# Reshaping a nanobody against a ubiquinone-binding protein

The target is the ubiquinone-binding protein from Fastidiosibacteraceae.

Target sequence: MTTIHRTALVEYSAKEMYDLVNDIDKYPQFLPMCQAVEVHMHTETEAEATLKIAKGGVKIDFGTHNDMIPNKEIKIRLIKGPFKRLLGVWHFIPLNDKACKVTLDLEFEFSSKVMALALGVVFNTLANTMLDAFCKRAKTVYGAEAV

Starting nanobody, numbered sequentially along its chain: EVQLVESGGGVVQPGGSLRLSCAASGFTLSDYATYWYRQAAGIERELIASIIDDDMVGYVDSVKGRFTISRDNSENTMYLQMNSLRAEDTGLYYCAKPRGVTITNPDDFSDPNLVWGQGTLVTVSS

Folding the sequences together gives this model.
Amino acid sequence: MTTIHRTALVEYSAKEMYDLVNDIDKYPQFLPMCQAVEVHMHTETEAEATLKIAKGGVKIDFGTHNDMIPNKEIKIRLIKGPFKRLLGVWHFIPLNDKACKVTLDLEFEFSSKVMALALGVVFNTLANTMLDAFCKRAKTVYGAEAV
Amino acid sequence: EVQLVESGGGVVQPGGSLRLSCAASGFTLSDYATYWYRQAAGIERELIASIIDDDMVGYVDSVKGRFTISRDNSENTMYLQMNSLRAEDTGLYYCAKPRGVTITNPDDFSDPNLVWGQGTLVTVSS
């Protein structure tokens, strides 16, 4: 079982950062190793997508279901992929109307030790760099410096 | 032609060291994840180490701390440094790379989906 906890303080509103993380179609433009996304369903409170991750001739497709509280929270659970379990939670906590605290908590376990060895380094790298990629993306999209 | 050729196997005493090489031809090694497997007599091949990119390495528990996977991109060669060898490390050692198939479950890591070398024999005995 692997757990990841990442935190960033940014000079973008909770809505602005929530909108970036919730804009799943744009992930291939800036997330490391993300080659493609297929969005199957996306409402105000739910989303389902397949993320296609690749590095070094290894390709991982995994499907997630997201349950959202707009501008506050995105909960992620696994639908398909090489995991026994995958759970994630994004929180977007306003500091004021122009700044927020963004947290990402991930828990995952690969379906076998072989899968963890064969694929795990690719996914672990994505998981550990994901928040930083969104903070960098915010600078590109909104034009303001991060704190 | 895509090839992987292992070398550096031999006979060593328990506690000894060996360095295995996996020379790649017909492709650029650094563009691919590459793996070391070992096979003891009468047992299926076991994945023991992986290198996906320069700092993206992994090991099974039985070799962690004793074996080090690395590669030299200028020589197009992957290495396995094996230290503190034990009798149970005896076997045929193979390197492998993916053929580029999508991996969604353990079955995708089977013979049709990998390119293999011929193997190099390591014998750990007194």

All structures and binding outcomes here are computed by a model rather than measured.

## P98L and G100D

Q: In the binder's CDR3, P98 rests against target G57 and V58, while G100 grazes target G57 and K59. What do P98L and G100D do together?

A: They are predicted to stabilize the complex, and both are kept. L98 has no steady contact, but D100 forms a salt bridge with target K59, and binder I103 gains a backbone hydrogen bond to target D61. Charge pairing plausibly helps, though neither swap is tested alone.

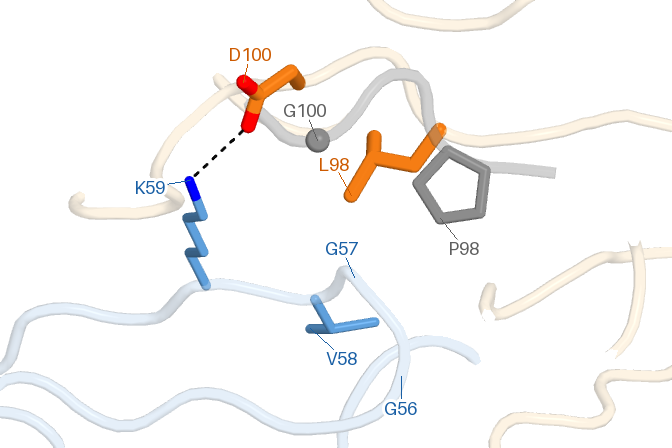
P98L and G100D near target G57, V58 and K59, with old side chains gray, new ones orange and target residues blue. Only one of the repeated predictions is pictured each time, with dashes for its possible hydrogen bonds; a bond that most other predictions lack is treated as absent in the text.

## Y35P and D53N

Q: Y35 in CDR1 lies against target A118 and hydrogen bonds to its backbone. D53 in CDR2 makes a salt bridge with target K55. What follows from Y35P and D53N?

A: The design is strongly disfavored by the calculation and is dropped. No reliable bound structure emerges. Proline removes the tyrosine's hydroxyl and may distort the strand, while asparagine removes a charge, so either could be responsible.

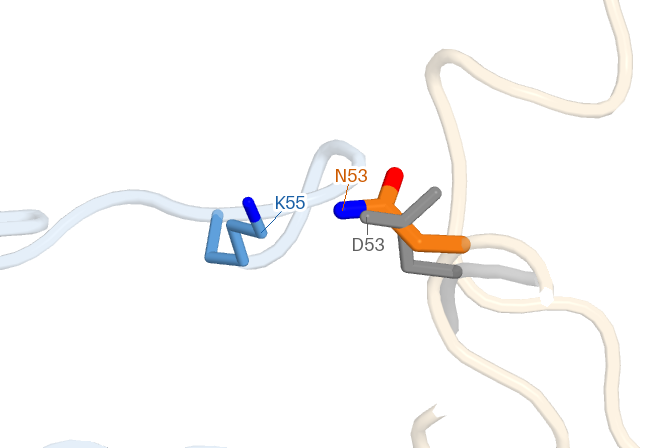
D53N beside target K55.

## G58N

Q: G58 in CDR2 only brushes target L117. What happens when G58N gives it a side chain?

A: The calculation favors this swap, and it joins the best design so far. N58 settles against target L117, probably filling space that glycine leaves empty.

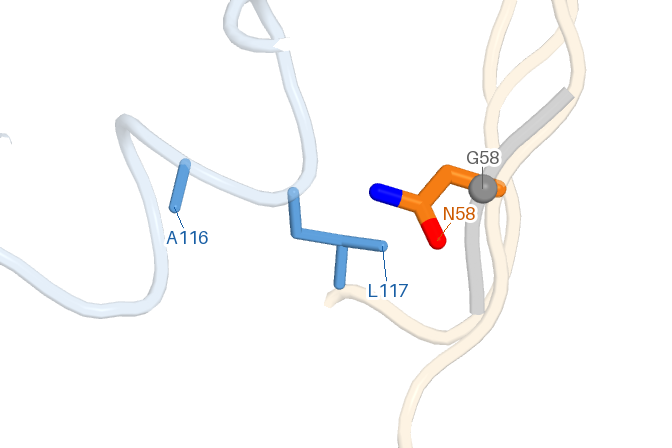
G58N beside target A116 and L117.

## A33F

Q: A33 in CDR1 shares a backbone hydrogen bond with target G56. How does the bulkier A33F fare?

A: It is far inferior by the score, so alanine stays. F33 keeps the bond and reaches target K55, G56, V58, V121 and V122. However, binder I52 loses those last two valines, and binder D31 loses its backbone bond to target G57. The ring may be competing with I52 for room.

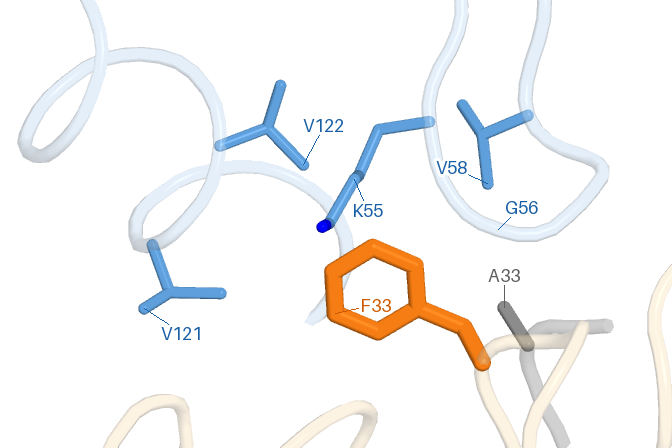
A33F among target K55, G56, V58, V121 and V122.

## D53E

Q: Binder D53 lies against target K55 and pairs with its charge. Does the extra carbon of D53E matter?

A: The score is essentially unchanged, and D53 remains. E53 still touches the lysine but lacks the salt bridge, while binder I103 picks up target P82. The two changes may offset each other.

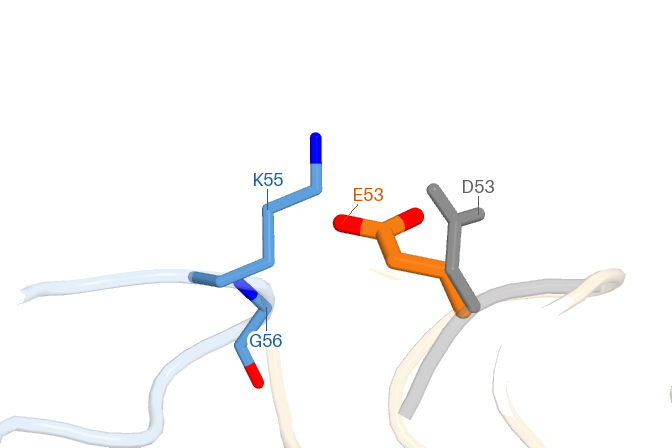
D53E near target K55 and G56.

## Y59F

Q: Y59 in CDR2 makes glancing contact with target L117. What comes of removing its hydroxyl with Y59F?

A: The calculation has no clear preference, so tyrosine stays. F59 is just as peripheral, which suggests that the hydroxyl contributes little. Binder D31 loses its backbone bond to target G57 at no evident cost.

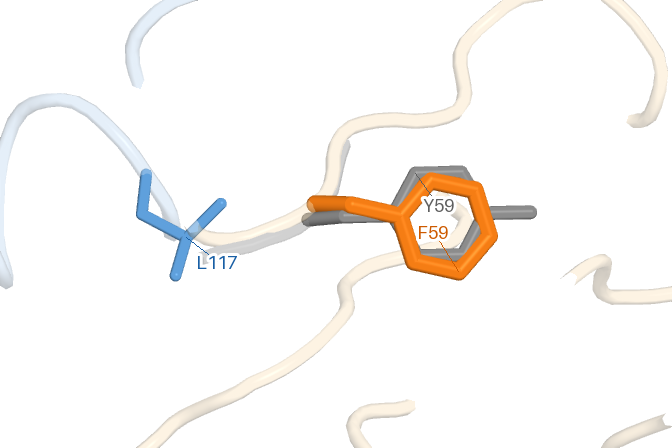
Y59F beside target L117.

## N58L and F109Y

Q: Binder N58 touches target L117, and F109 in CDR3 covers helical target residues V114, M115 and A118. What do N58L and F109Y bring?

A: They are predicted to destabilize the complex greatly, and neither is kept. L58 adds target V121, Y109 retains the ring's partners, and binder T104 shifts from target K80 to D61. These contacts do not explain so large a drop.

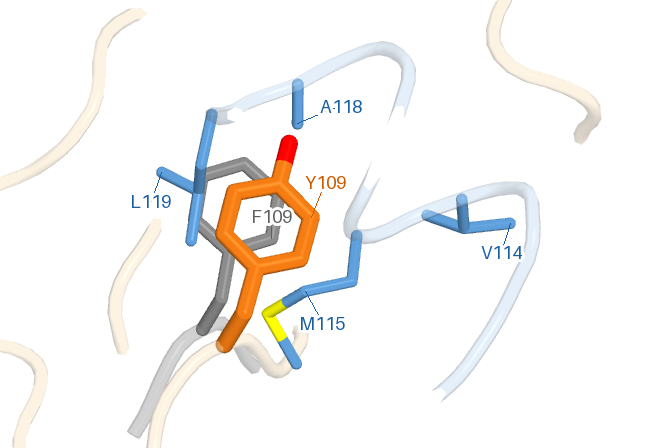
F109Y near target V114, M115, A118 and L119.

## S50I, M56I, N58Y and P106K

Q: In CDR2, S50 hydrogen bonds to the backbone of target L117, N58 touches that same leucine, and M56 meets target K55, V121 and T125. P106 in CDR3 rests on target S111 and M115. How do S50I, M56I, N58Y and P106K fare?

A: The set is heavily disfavored by the calculation and is discarded. The model cannot place the binder with confidence. Losing the serine hydroxyl or crowding the target helix could contribute, but no swap can be singled out.

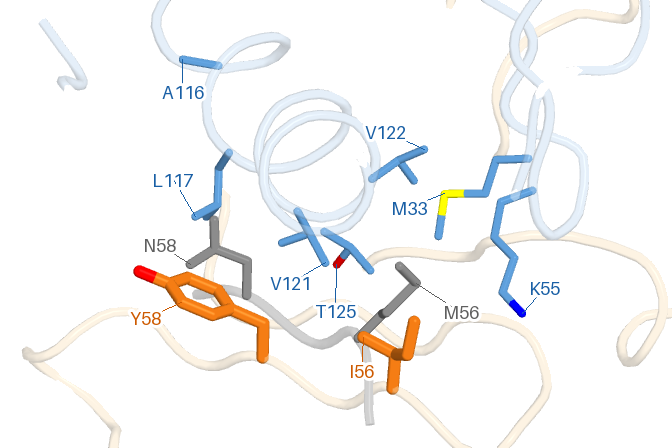
M56I and N58Y near target K55, L117, V121, V122 and T125.

## S50W, M56Q, T102Y and P106L

Q: Binder S50, M56 and P106 start from those same contacts, and T102 in CDR3 lies against target K59 and D61. What about S50W, M56Q, T102Y and P106L?

A: By the score, this is far inferior to the best design so far and is set aside. Its binding geometry is uncertain. Large aromatic rings replacing small hydroxyl side chains may simply not fit.

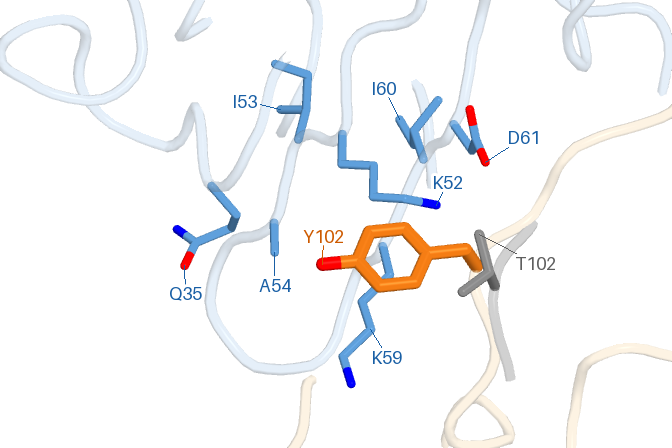
T102Y near target K59, I60 and D61.

## A33Q, N58A, T104S and S110G

Q: Binder A33 bonds to target G56, and binder N58 touches target L117. In CDR3, T104 meets target K80, while S110 has no lasting partner. What results from A33Q, N58A, T104S and S110G?

A: Marked destabilization is predicted, so none carries forward. Q33 keeps its backbone bond, touches target V58 and hydrogen bonds to the backbone of target A118. A58 and S104 only skim the surface, and G110 stays unengaged. Binder I52 loses target V122 and binder D53 no longer packs against target K55, suggesting that glutamine may disturb CDR2.

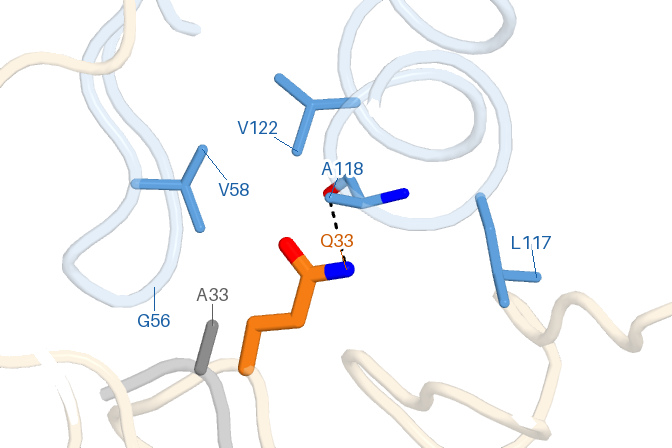
A33Q among target G56, V58, A118 and V122.

## D31S, Y32F, T104Q and F109M

Q: In CDR1, D31 shares a backbone bond with target G57, and Y32 grazes target G56 and G57. Binder T104 meets target K80, and binder F109 covers target V114, M115 and A118. How do D31S, Y32F, T104Q and F109M compare?

A: The design is inferior by the score and is not kept. S31 and F32 behave like their predecessors, and Q104 gains hydrogen bonds to target D61 and G81. M109 loses target V114, however, and binder I52 loses target V121. Lost nonpolar packing may outweigh the new bonds.

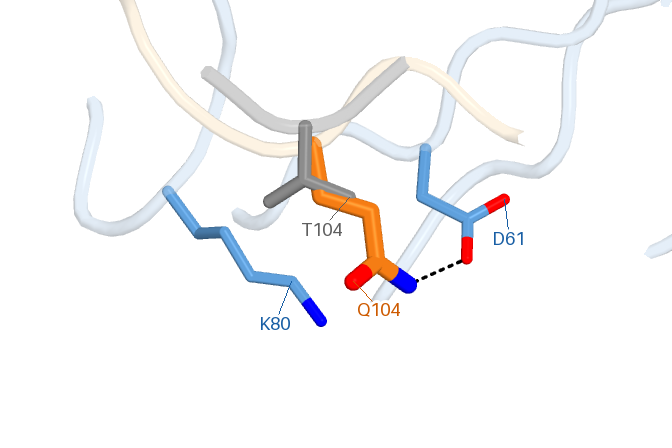
T104Q near target D61 and K80.

## A33R

Q: Binder A33 holds target G56 through its backbone. What does the long, positive side chain of A33R do?

A: The calculation strongly disfavors it, and alanine remains. No dependable complex is predicted. Arginine probably struggles to fit its length and charge into a tight, largely nonpolar site.

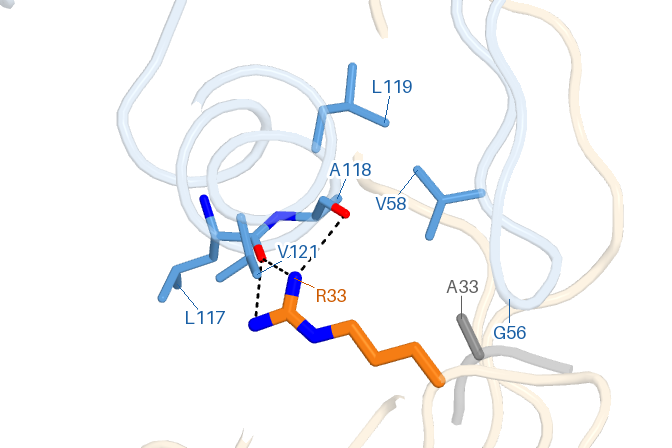
A33R near target G56, V58, A118 and V121.

## T104S

Q: Binder T104 leans on target K80. What happens when T104S alone removes its methyl group?

A: Predicted stability is about the same, and threonine stays. S104 only brushes target D61, K80, G81 and P82, so close packing here appears dispensable.

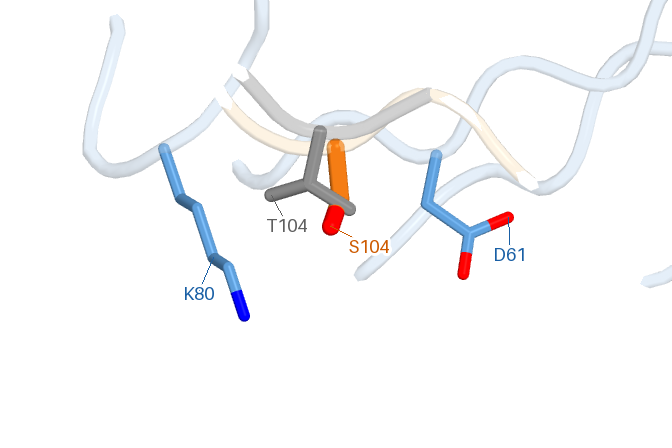
T104S near target D61 and K80.

## F109Y

Q: Binder F109 sits against target V114, M115 and A118. What does F109Y do by itself?

A: It is predicted to destabilize the complex severely and is rejected. Y109 retains only target M115. Tyrosine also fares poorly alongside N58L, where its contacts survive, so the likely common cost is a polar hydroxyl on a nonpolar patch.

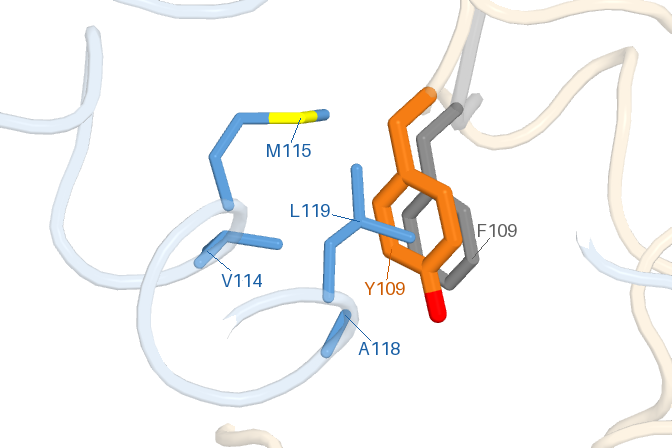
F109Y beside target V114, M115, A118 and L119.

## P106E

Q: Binder P106 rests on target S111 and M115. How does P106E, a flexible acid in place of a rigid ring, fare?

A: It is superior by the score and enters the best design so far. E106 keeps target M115 and hydrogen bonds to target S112, in the loop before the helix. That bond probably outweighs binder T104's lost contact with target K80.

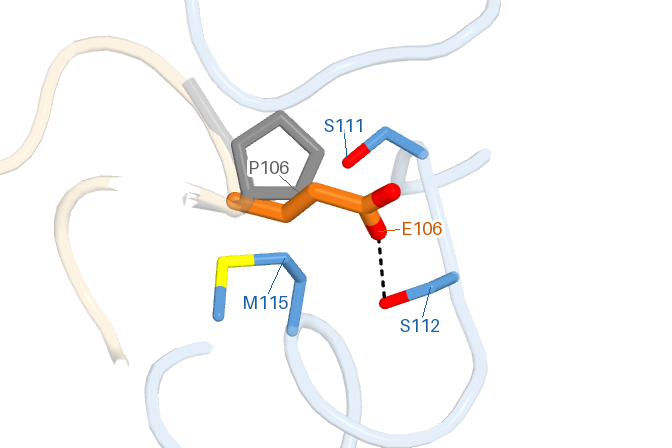
P106E near target S111, S112 and M115.

## A33F, I52A, D53E and T104I

Q: On the binder, A33 bonds to target G56, and I52 contacts target K55, V58, V121 and V122. D53 pairs with target K55, and T104 now touches target D61. What do A33F, I52A, D53E and T104I do together?

A: The calculation favors the combination, and all four carry forward. F33 keeps the backbone bond and takes over I52's former partners, while A52 scarcely reaches the target. Binder E53 and D54 both form salt bridges with target K55, and I104 makes only light contact.

Since A33F alone is strongly disfavored, a reasonable inference is that shrinking residue 52 makes room for the ring, although the other swaps may contribute.

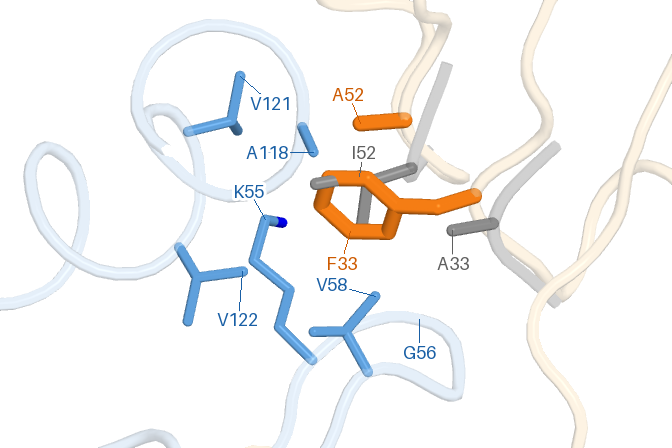
A33F and I52A among target K55, G56, V58, V121 and V122.

## F33L

Q: Binder F33 now spans target K55, G56, V58, V121 and V122. What changes with the smaller F33L?

A: The swap is predicted to destabilize the complex, so F33 stays. L33 preserves the backbone bond to target G56 but packs against only target V58 and V121. It probably underfills the space beside binder A52.

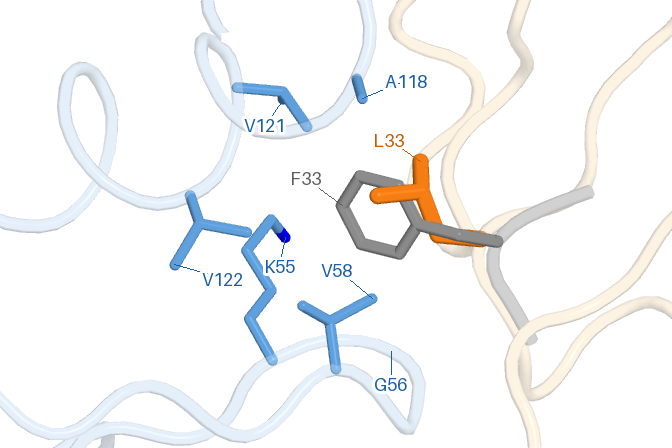
F33L among target K55, G56, V58, V121 and V122.

## E106H

Q: Binder E106 hydrogen bonds to target S112 and touches target M115. How does E106H compare?

A: Histidine is inferior by the score, and glutamate is retained. H106 keeps the methionine contact but loses the hydrogen bond, supporting the idea that this bond matters.

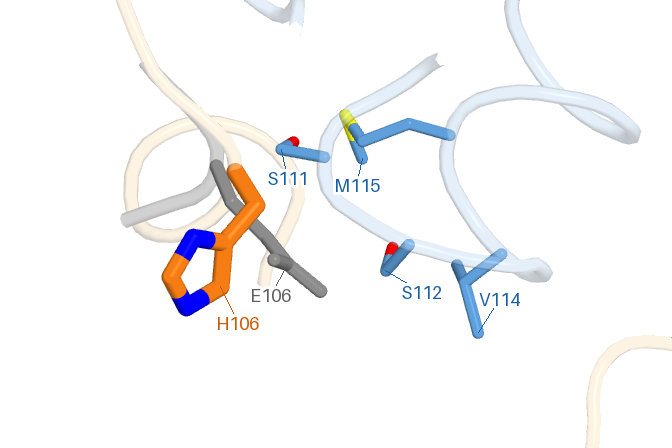
E106H near target S111, S112, V114 and M115.

## The final design and what the target wants

The best design overall carries A33F, I52A, D53E, G58N, P98L, G100D, T104I and P106E. It is far superior to the start by the score, and its interface is predicted with confidence.

Final sequence: EVQLVESGGGVVQPGGSLRLSCAASGFTLSDYFTYWYRQAAGIERELIASIAEDDMVNYVDSVKGRFTISRDNSENTMYLQMNSLRAEDTGLYYCAKLRDVTIINEDDFSDPNLVWGQGTLVTVSS

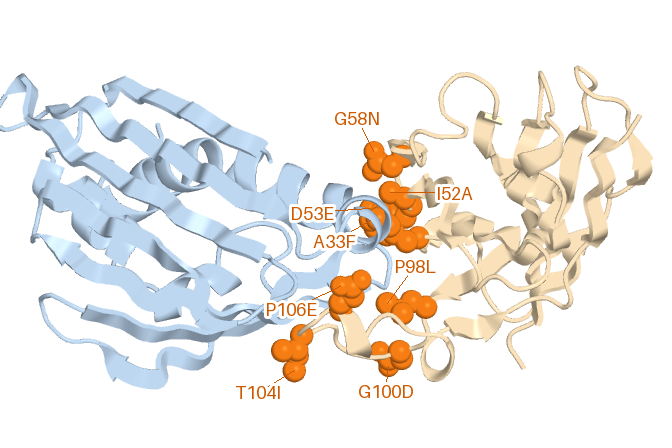
The final complex, with the target pale blue, the binder pale orange and side chains that differ from the start as orange spheres.

The predictions favor nonpolar packing against the target's helical surface and nearby V58. Binder position 109 does best with phenylalanine against target M115 and A118. Phenylalanine also suits binder position 33, against target V58, V121 and V122, but apparently only with a small neighbor at 52. Binder L47 and N58 cover target L117, while binder Y35 and S50 hydrogen bond to the helix backbone.

Around this core, the favored designs use acidic side chains: binder E53 and D54 for target K55, D100 for target K59, and E106 for target S112. Backbone bonds join binder F33 to target G56 and binder I103 to target K59 and D61. Binder positions 59 and 104 tolerate conservative swaps.

The calculation disfavors tyrosine at binder 109, histidine in place of E106, arginine at 33, leucine in place of F33, and F33 alongside I52. Designs replacing binder Y35 or S50 also fare very poorly, though those swaps are never isolated. Above all, the predictions suggest choosing the sizes of neighboring side chains together.